Target, a heavy-metal-associated domain-containing protein from Anaerotruncus: MSRESAYFIVRNLDGKHDLKELKQKLDTLRGVSSVSVNTQNHLVSVDYDSSGVTYDRIEHRLNRLGYEIAADASNIQTQ

Starting nanobody binder, numbered sequentially along the chain like the target: QVQLVESGGGLVQPGGRLRLSCAASGFTAPINAAQWYRQSPGTERELVAAIGFRRDKSDYGDSVKGRFTISRDNAKTTVYLEMNSLKPEDTATYYCSAFSQRRFYWGRGTQVTVSS

Predicted complex (target, then binder):
């Protein structure tokens, strides 16, 4: 199983511009299956196939777009 | 049932200190991240601090960086906000939030008032 989710708490979300840009720029990564933005909770969520794209590449793309990741809220190994 | 309960708010003089606590209970899955937000009447909620539980990496809003510290107790599932050098503009209702199972949970808030 290669399906994974990445969650980022991002300080500088400003609403509709972030939603459109993030969807456009992250959806182009091969392996990304969905992108969502919740501006009230400062959350960027990315569902992806880890065999097609890595967590690090998603994180890097956010950084290069100028987003400031305050916390990596991605899954902790479950019990 | 999932519950987040903030405590530690109050009235304090400028330059003072407070420590807020957020006690989490009822979670059946790990908490992935926690945040403190604040809101004054007539404004949008402002992200004050966030901590990711995977690596305990934290960050802060520009207006509080260097003065506030977010932390957590691994054993107790409690999140803290240590607030130093408080200013009148820090006056707000402070809300704890936690991210678990792809959902955000919120506390009811605790009031912090900084006034001489």
């Amino acid at each position: 199983m290669s399906r994974e989710s990445a969650y980022f708490i991002v300080r500088n979300l400003d609403g509709k511009h972030d939603l459109k840009e993030l969807k456009q720029k992250l959806d182009t990564l091969r392996g990304v299956s969905s992108v969502s933005v919740n501006t009230q909770n400062h959350l960027v969520s990315v569902d992806y196939d880890s065999s097609g794209v890595t967590y690090d590449r998603i994180e890097h793309r956010l950084n290069r777009l100028g987003y400031e990741i305050a916390a990596d809220a991605s899954n902790i190994q479950t019990q | 049932q999932v519950q987040l309960v903030e405590s530690g708010g109050g009235l304090v003089q400028p330059g003072g200190r407070l420590r807020l606590s957020c006690a989490a209970s009822g979670f059946t899955a790990p908490i992935n991240a926690a945040q403190w937000y604040r809101q004054s009447p007539g404004t949008e909620r402002e992200l004050v601090a966030a901590i990711g539980f995977r690596r305990d990496k934290s960050d802060y809003g520009d207006s509080v960086k260097g003065r506030f510290t977010i932390s957590r107790d691994n054993a107790k599932t409690t999140v803290y906000l240590e607030m130093n050098s408080l200013k009148p503009e820090d006056t707000a209702t402070y809300y704890c939030s936690a991210f678990s199972q792809r959902r955000f949970y919120w506390g009811r808030g605790t009031q912090v008032t900084v006034s001489s």

All structures and binding outcomes below were predicted computationally, and none was tested at the bench.

## Candidate 1

Changing binder arginine 54 to histidine (CDR2) and phenylalanine 104 to asparagine (CDR3) was expected to leave binding about the same. His54 exchanged a salt bridge with target Asp72 for packing on Gln77. Asn104 kept target Asn41 but lost Ile9 and Leu43. A new hydrogen bond from binder Trp106 to target Asn41 may have offset these losses. The starting design remained the incumbent.

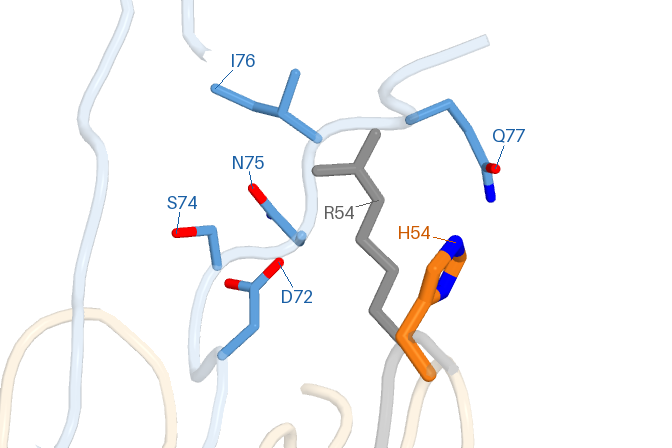
Arginine 54 to histidine near target Asp72 and Gln77, with the old side chain gray, the new one orange and target residues blue. Each close-up shows one of several predicted models, with close polar atoms joined by dashes; the text goes by what most predictions agree on, which may be fewer bonds.

## Candidate 2

Two CDR2 substitutions, glycine 52 to leucine and aspartate 59 to proline, were expected to hurt, and were dropped. No reliable bound pose emerged. Gly52 had grazed target Ala71 and Asp72, while Asp59 had paired with target Arg11 and packed on Ala70. Leucine may have crowded this strand, or proline distorted the backbone beside it.

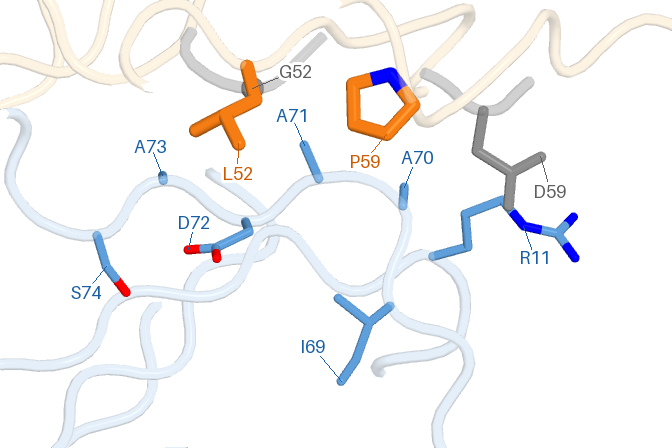
Aspartate 59 to proline and glycine 52 to leucine, laid onto the earlier pose near target Arg11 and Ala70 to Asp72.

## Candidate 3

With asparagine 32 to glycine (CDR1) and aspartate 59 to glycine, the changes were expected to help. Gly32 gave up packing on target Ala73 and a hydrogen bond to the Ser74 backbone. Gly59 lost the salt bridge to target Arg11 but hydrogen-bonded backbone to backbone with Ala70, and binder Lys57 gained packing on target Ile69. A closer approach of CDR2 to the strand may explain the gain. This became the incumbent.

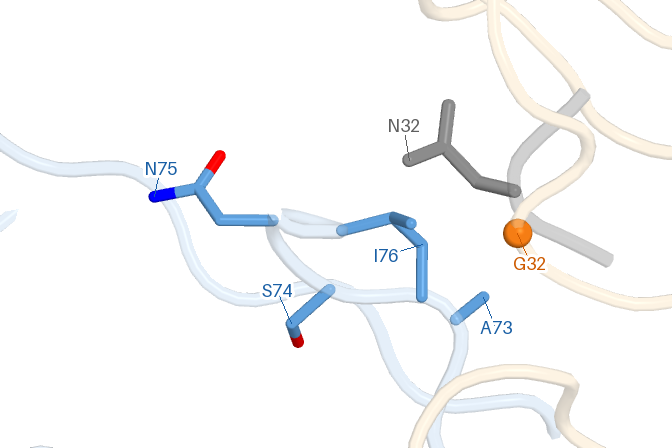
Asparagine 32 to glycine beside target Ala73 and Ser74.

## Candidate 4

This candidate combined glycine 32 to threonine, lysine 57 to arginine (CDR2) and phenylalanine 104 to tyrosine. Little change in binding was expected. Thr32 hydrogen-bonded to the target Ala73 backbone, Arg57 formed a salt bridge with target Glu59, and Tyr104 traded packing on target Ile9 for a hydrogen bond to the Asn41 backbone. The added polar contacts perhaps only repaid the cost of shedding water, and the incumbent stood.

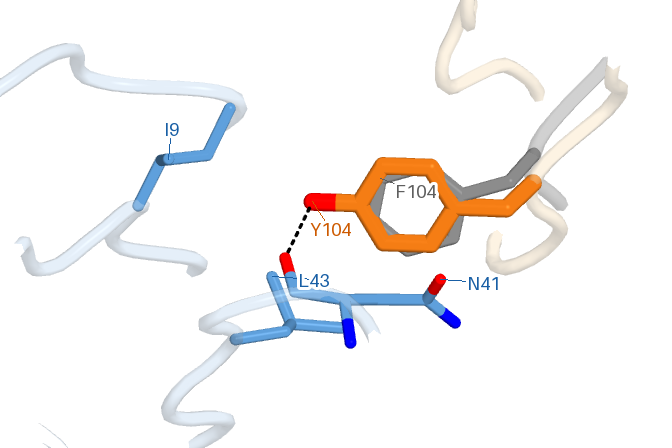
Phenylalanine 104 to tyrosine near target Ile9, Asn41 and Leu43.

## Candidate 5

Glycine 52 to isoleucine with phenylalanine 99 to valine (CDR3) was expected to hurt greatly, and was discarded. The complex could not be modelled with confidence. Phe99 had covered target Tyr7, Leu43 and Ala73, a patch probably too broad for valine, while isoleucine again put bulk at position 52.

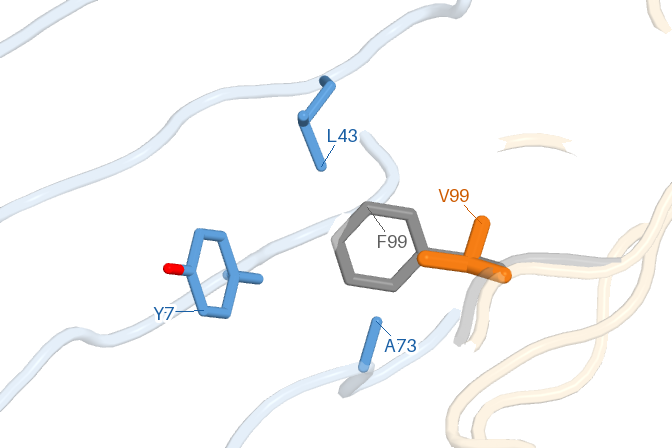
Phenylalanine 99 to valine, laid onto the earlier pose near target Tyr7, Leu43 and Ala73.

## Candidate 6

The same positions next received glycine 52 to glutamate and phenylalanine 99 to arginine, a pairing expected to hurt severely. Its placement on the target was uncertain. Glutamate would plausibly face the like charge of target Asp72, and arginine would bring charge to a largely nonpolar patch. Neither was kept.

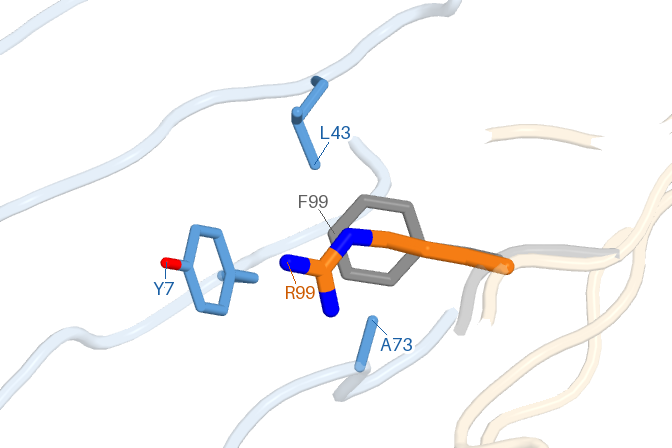
Phenylalanine 99 to arginine, overlaid on the earlier pose beside target Tyr7, Leu43 and Ala73.

## Candidate 7

Within CDR3, phenylalanine 99 to valine and arginine 102 to lysine were expected to hurt considerably. Val99 lost the phenylalanine's packing and only brushed target Ile9. Lys102 lost a hydrogen bond to target Tyr7, though it gained a salt bridge with Asp47, and binder Tyr37 separated from target His42. The new ion pair apparently could not replace what was lost, and the incumbent stayed.

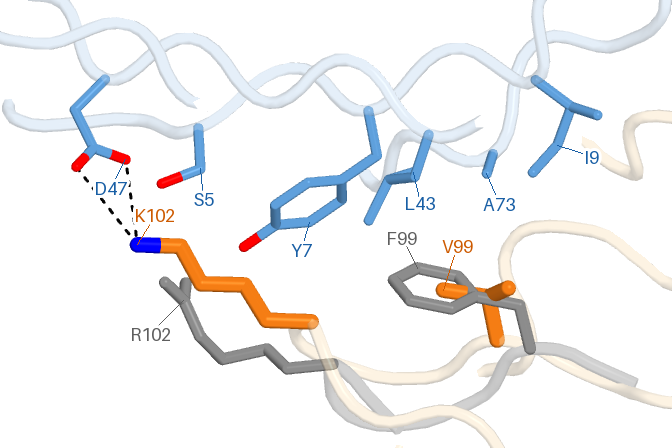
Arginine 102 to lysine and phenylalanine 99 to valine near target Tyr7, Ile9, Leu43 and Asp47.

## Candidate 8

Proline 30 to tryptophan (CDR1), together with arginine 54 to lysine, was expected to help. Pro30 had packed on target Thr78, whereas Trp30 only skimmed Ser74 and Asn75. Position 54 moved from target Ile76 to Asn75. The substituted residues' contacts explained little, but neighbouring Arg55 gained packing and a salt bridge with target Asp72, which may have contributed. Both substitutions were carried forward.

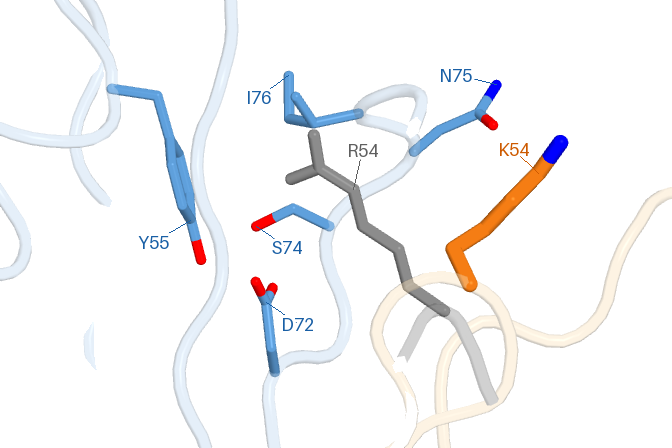
Arginine 54 to lysine near target Asp72, Asn75 and Ile76.

## Candidate 9

Phenylalanine 53 to tryptophan (CDR2) and arginine 102 to serine were together expected to hurt. Trp53, like its predecessor, hardly reached target Asp72. Ser102 kept a hydrogen bond to target Tyr7 but no longer packed on it, and binder Tyr37 lost its hydrogen bond to target His42. The cost could not be assigned to either substitution, and the candidate was set aside.

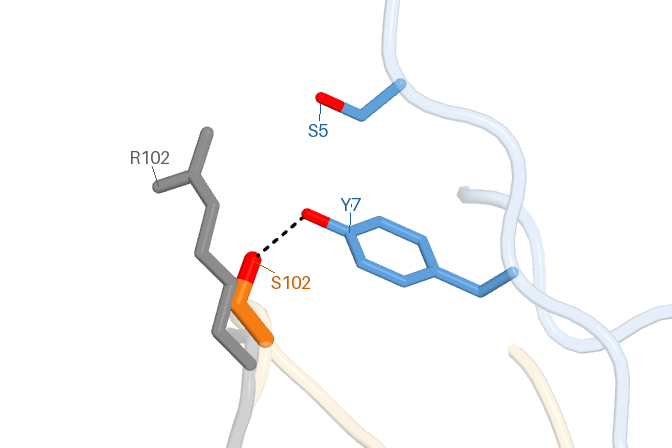
Arginine 102 to serine near target Ser5 and Tyr7.

## Candidate 10

Three aliphatic substitutions, glycine 32 to isoleucine, glycine 59 to leucine and phenylalanine 99 to leucine, were expected to hurt substantially. Ile32 packed on target Tyr7 and Ala73, and Leu59 on Ile9, Arg11 and Ala70, but the backbone hydrogen bond to Ala70 disappeared. Leu99 retained only target Tyr7. The added bulk may have held the binder off the strand. The incumbent was retained.

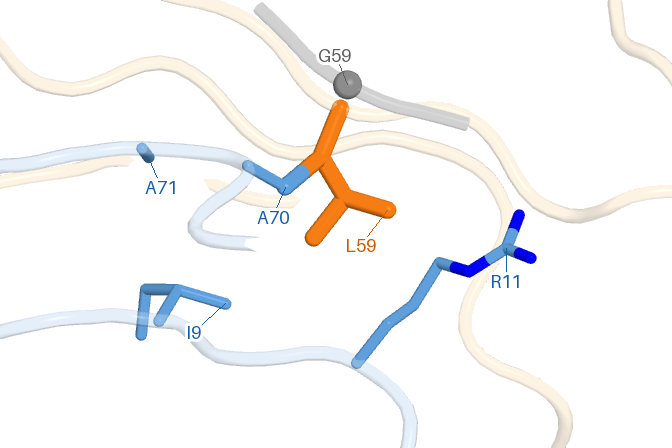
Glycine 59 to leucine near target Ile9, Arg11 and Ala70.

## Candidate 11

Introducing glycine 32 to lysine and arginine 102 to lysine was expected to hurt. Lys32 packed on target Ala73 and hydrogen-bonded to Asn75, while Lys102 lost the hydrogen bond to target Tyr7. Binder Gln35 also left target Ile9, and binder Arg55 lost a salt bridge with target Asp56. These losses seemingly outweighed the new loop contacts, so neither lysine was adopted.

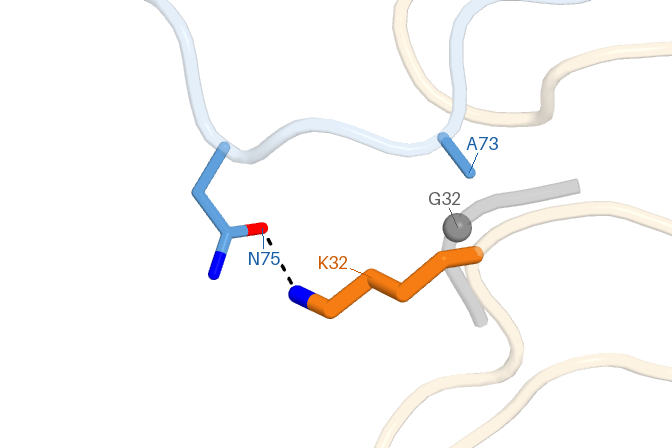
Glycine 32 to lysine beside target Ala73 and Asn75.

## Candidate 12

Tryptophan 30 to lysine, glycine 52 to glutamate and lysine 57 to serine were expected to hurt markedly, and were rejected. Lys30 made only glancing contact, and Ser57 lost the packing on target Ile69. Glu52 hydrogen-bonded to target Asn75 and the Asp72 backbone, but lay close to the Asp72 carboxylate. Repulsion there probably contributed.

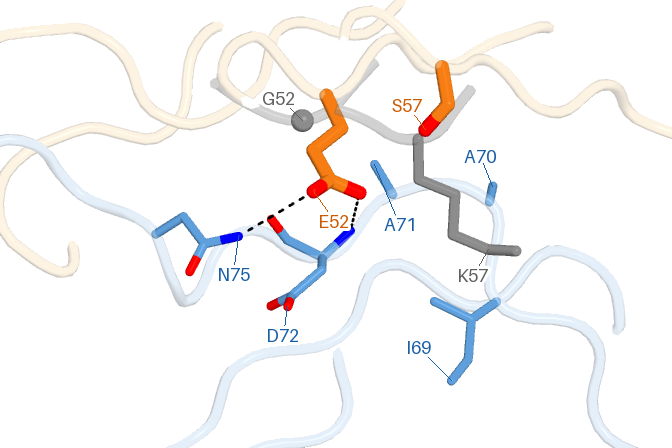
Glycine 52 to glutamate and lysine 57 to serine along target Ile69 to Asp72 and Asn75.

## Candidate 13

The combination of glycine 52 to arginine, lysine 57 to arginine and arginine 102 to leucine was expected to hurt badly. It yielded no dependable pose and was discarded. Arg57 had been tolerated in candidate 4, so suspicion fell on the other two. Arg52 was perhaps too large despite complementing target Asp72 in charge, and a leucine side chain could not hydrogen-bond to target Tyr7.

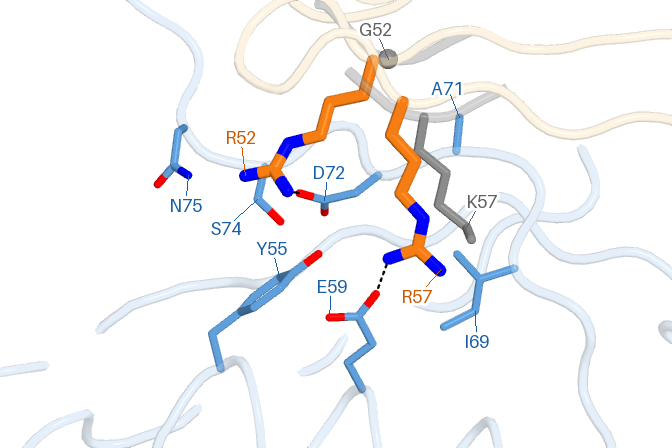
Glycine 52 to arginine and lysine 57 to arginine near target Glu59, Ile69 and Asp72.

## Candidate 14

Glycine 52 to serine, arginine 102 to serine and arginine 103 to glutamate (CDR3) were expected to help. Ser52 packed on target Asp72 and hydrogen-bonded to its backbone, suggesting that a small, neutral polar group suited the site. Ser102 packed on target Tyr7 without the hydrogen bond, and binder Trp30 now reached Tyr7 too. Binder Tyr37 shifted from target His42 to Asn41. Position 103 had no persistent contact before or after. No substitution was isolated, and all three entered the incumbent.

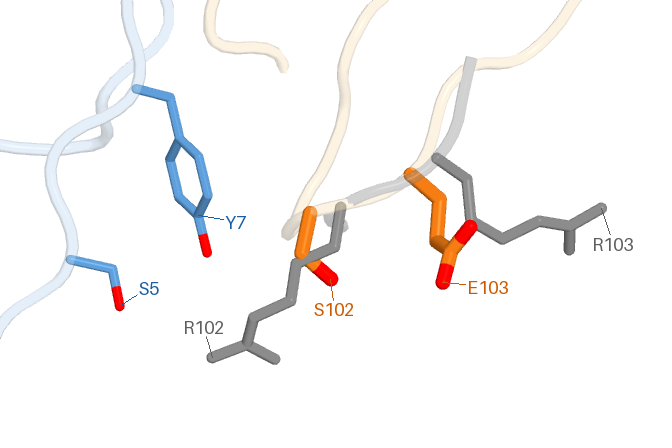
Arginine 102 to serine and arginine 103 to glutamate near target Ser5 and Tyr7.

## Candidate 15

Serine 58 to alanine (CDR2) with phenylalanine 99 to methionine was expected to hurt heavily. Position 58 still only grazed target Ala70, and Met99 reached the same target residues as phenylalanine, so these contacts did not explain the drop. Binder Trp30, Ala50 and Arg55 lost packing, however, hinting that the rigid ring had steadied the wider interface. The incumbent was unchanged.

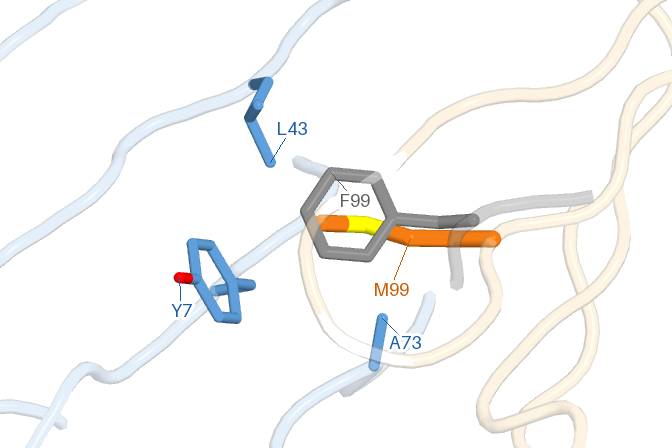
Phenylalanine 99 to methionine against target Tyr7, Leu43 and Ala73.

## Candidate 16

Tryptophan 30 to proline and serine 52 to glycine restored two starting residues, and were expected to hurt sharply. Pro30 lost the packing on target Tyr7, Ser74 and Asn75, and Gly52 lost the hydrogen bond to the Asp72 backbone. At least one of the replaced side chains therefore appeared important, and the incumbent kept both.

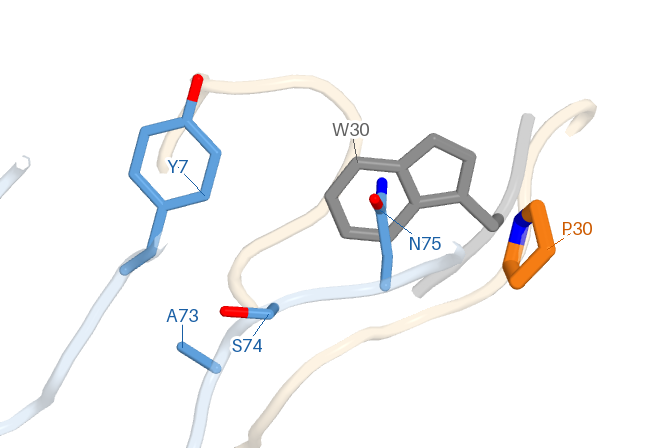
Tryptophan 30 to proline near target Tyr7, Ser74 and Asn75.

## Candidate 17

Lysine 57 to aspartate and phenylalanine 104 to valine were expected to hurt greatly, and were not kept. No convincing pose was found. Lys57 had packed on target Ile69 and hydrogen-bonded to its backbone, and Phe104 had covered target Ile9, Asn41 and Leu43. Since asparagine had been tolerated at 104, the short, acidic Asp57, possibly repelled by target Glu59, was the likelier cause.

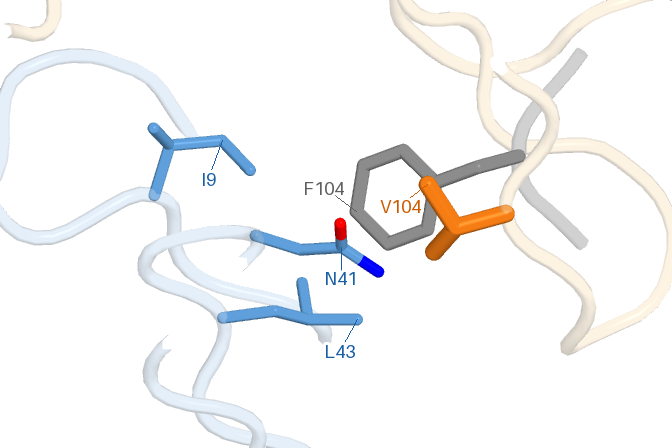
Phenylalanine 104 to valine near target Ile9, Asn41 and Leu43.

## Final design and target preferences

Candidate 14 was the best overall: QVQLVESGGGLVQPGGRLRLSCAASGFTAWIGAAQWYRQSPGTERELVAAISFKRDKSGYGDSVKGRFTISRDNAKTTVYLEMNSLKPEDTATYYCSAFSQSEFYWGRGTQVTVSS

It carried Trp30, Gly32, Ser52, Lys54, Gly59, Ser102 and Glu103. It was predicted to bind far better than the starting design, with moderate confidence in the modelled interface.

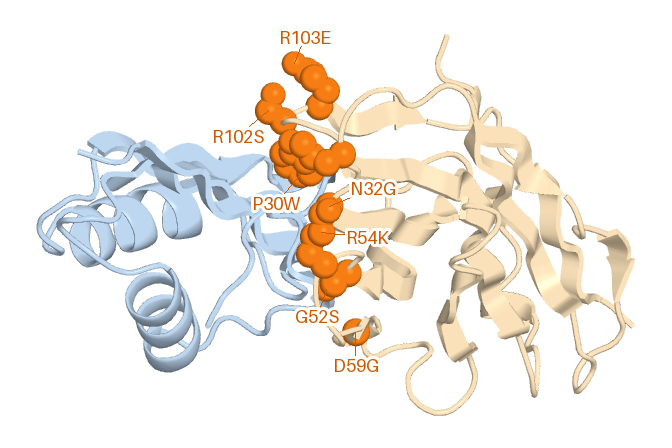
The final complex, with the target pale blue, the binder pale orange and side chains that differ from the start as orange spheres.

The predictions favored aromatic cover for the target's nonpolar face. Binder Phe99 spanned target Tyr7, Leu43 and Ala73, and every candidate replacing it fared much worse, although each carried other changes. Binder Trp30 added packing on target Tyr7 and the Ser74–Asn75 loop. Binder Phe104 lay over target Ile9, Asn41 and Leu43, but appeared more tolerant.

Along target Ile69 to Asp72, the predictions favored close backbone hydrogen bonding, with glycine at binder position 59, serine at 52 and a long basic residue at 57. Binder Arg55 paired with target Glu59 and Asp72. In the binder framework, Tyr37 and Arg45 hydrogen-bonded to target Asn41, and Tyr60 and Asp62 engaged target Arg11.

The predictions disfavored candidates with bulky or charged residues at binder position 52, proline or leucine at 59, serine or aspartate at 57, or isoleucine or lysine at 32. Additional contacts alone did not reliably improve predicted binding.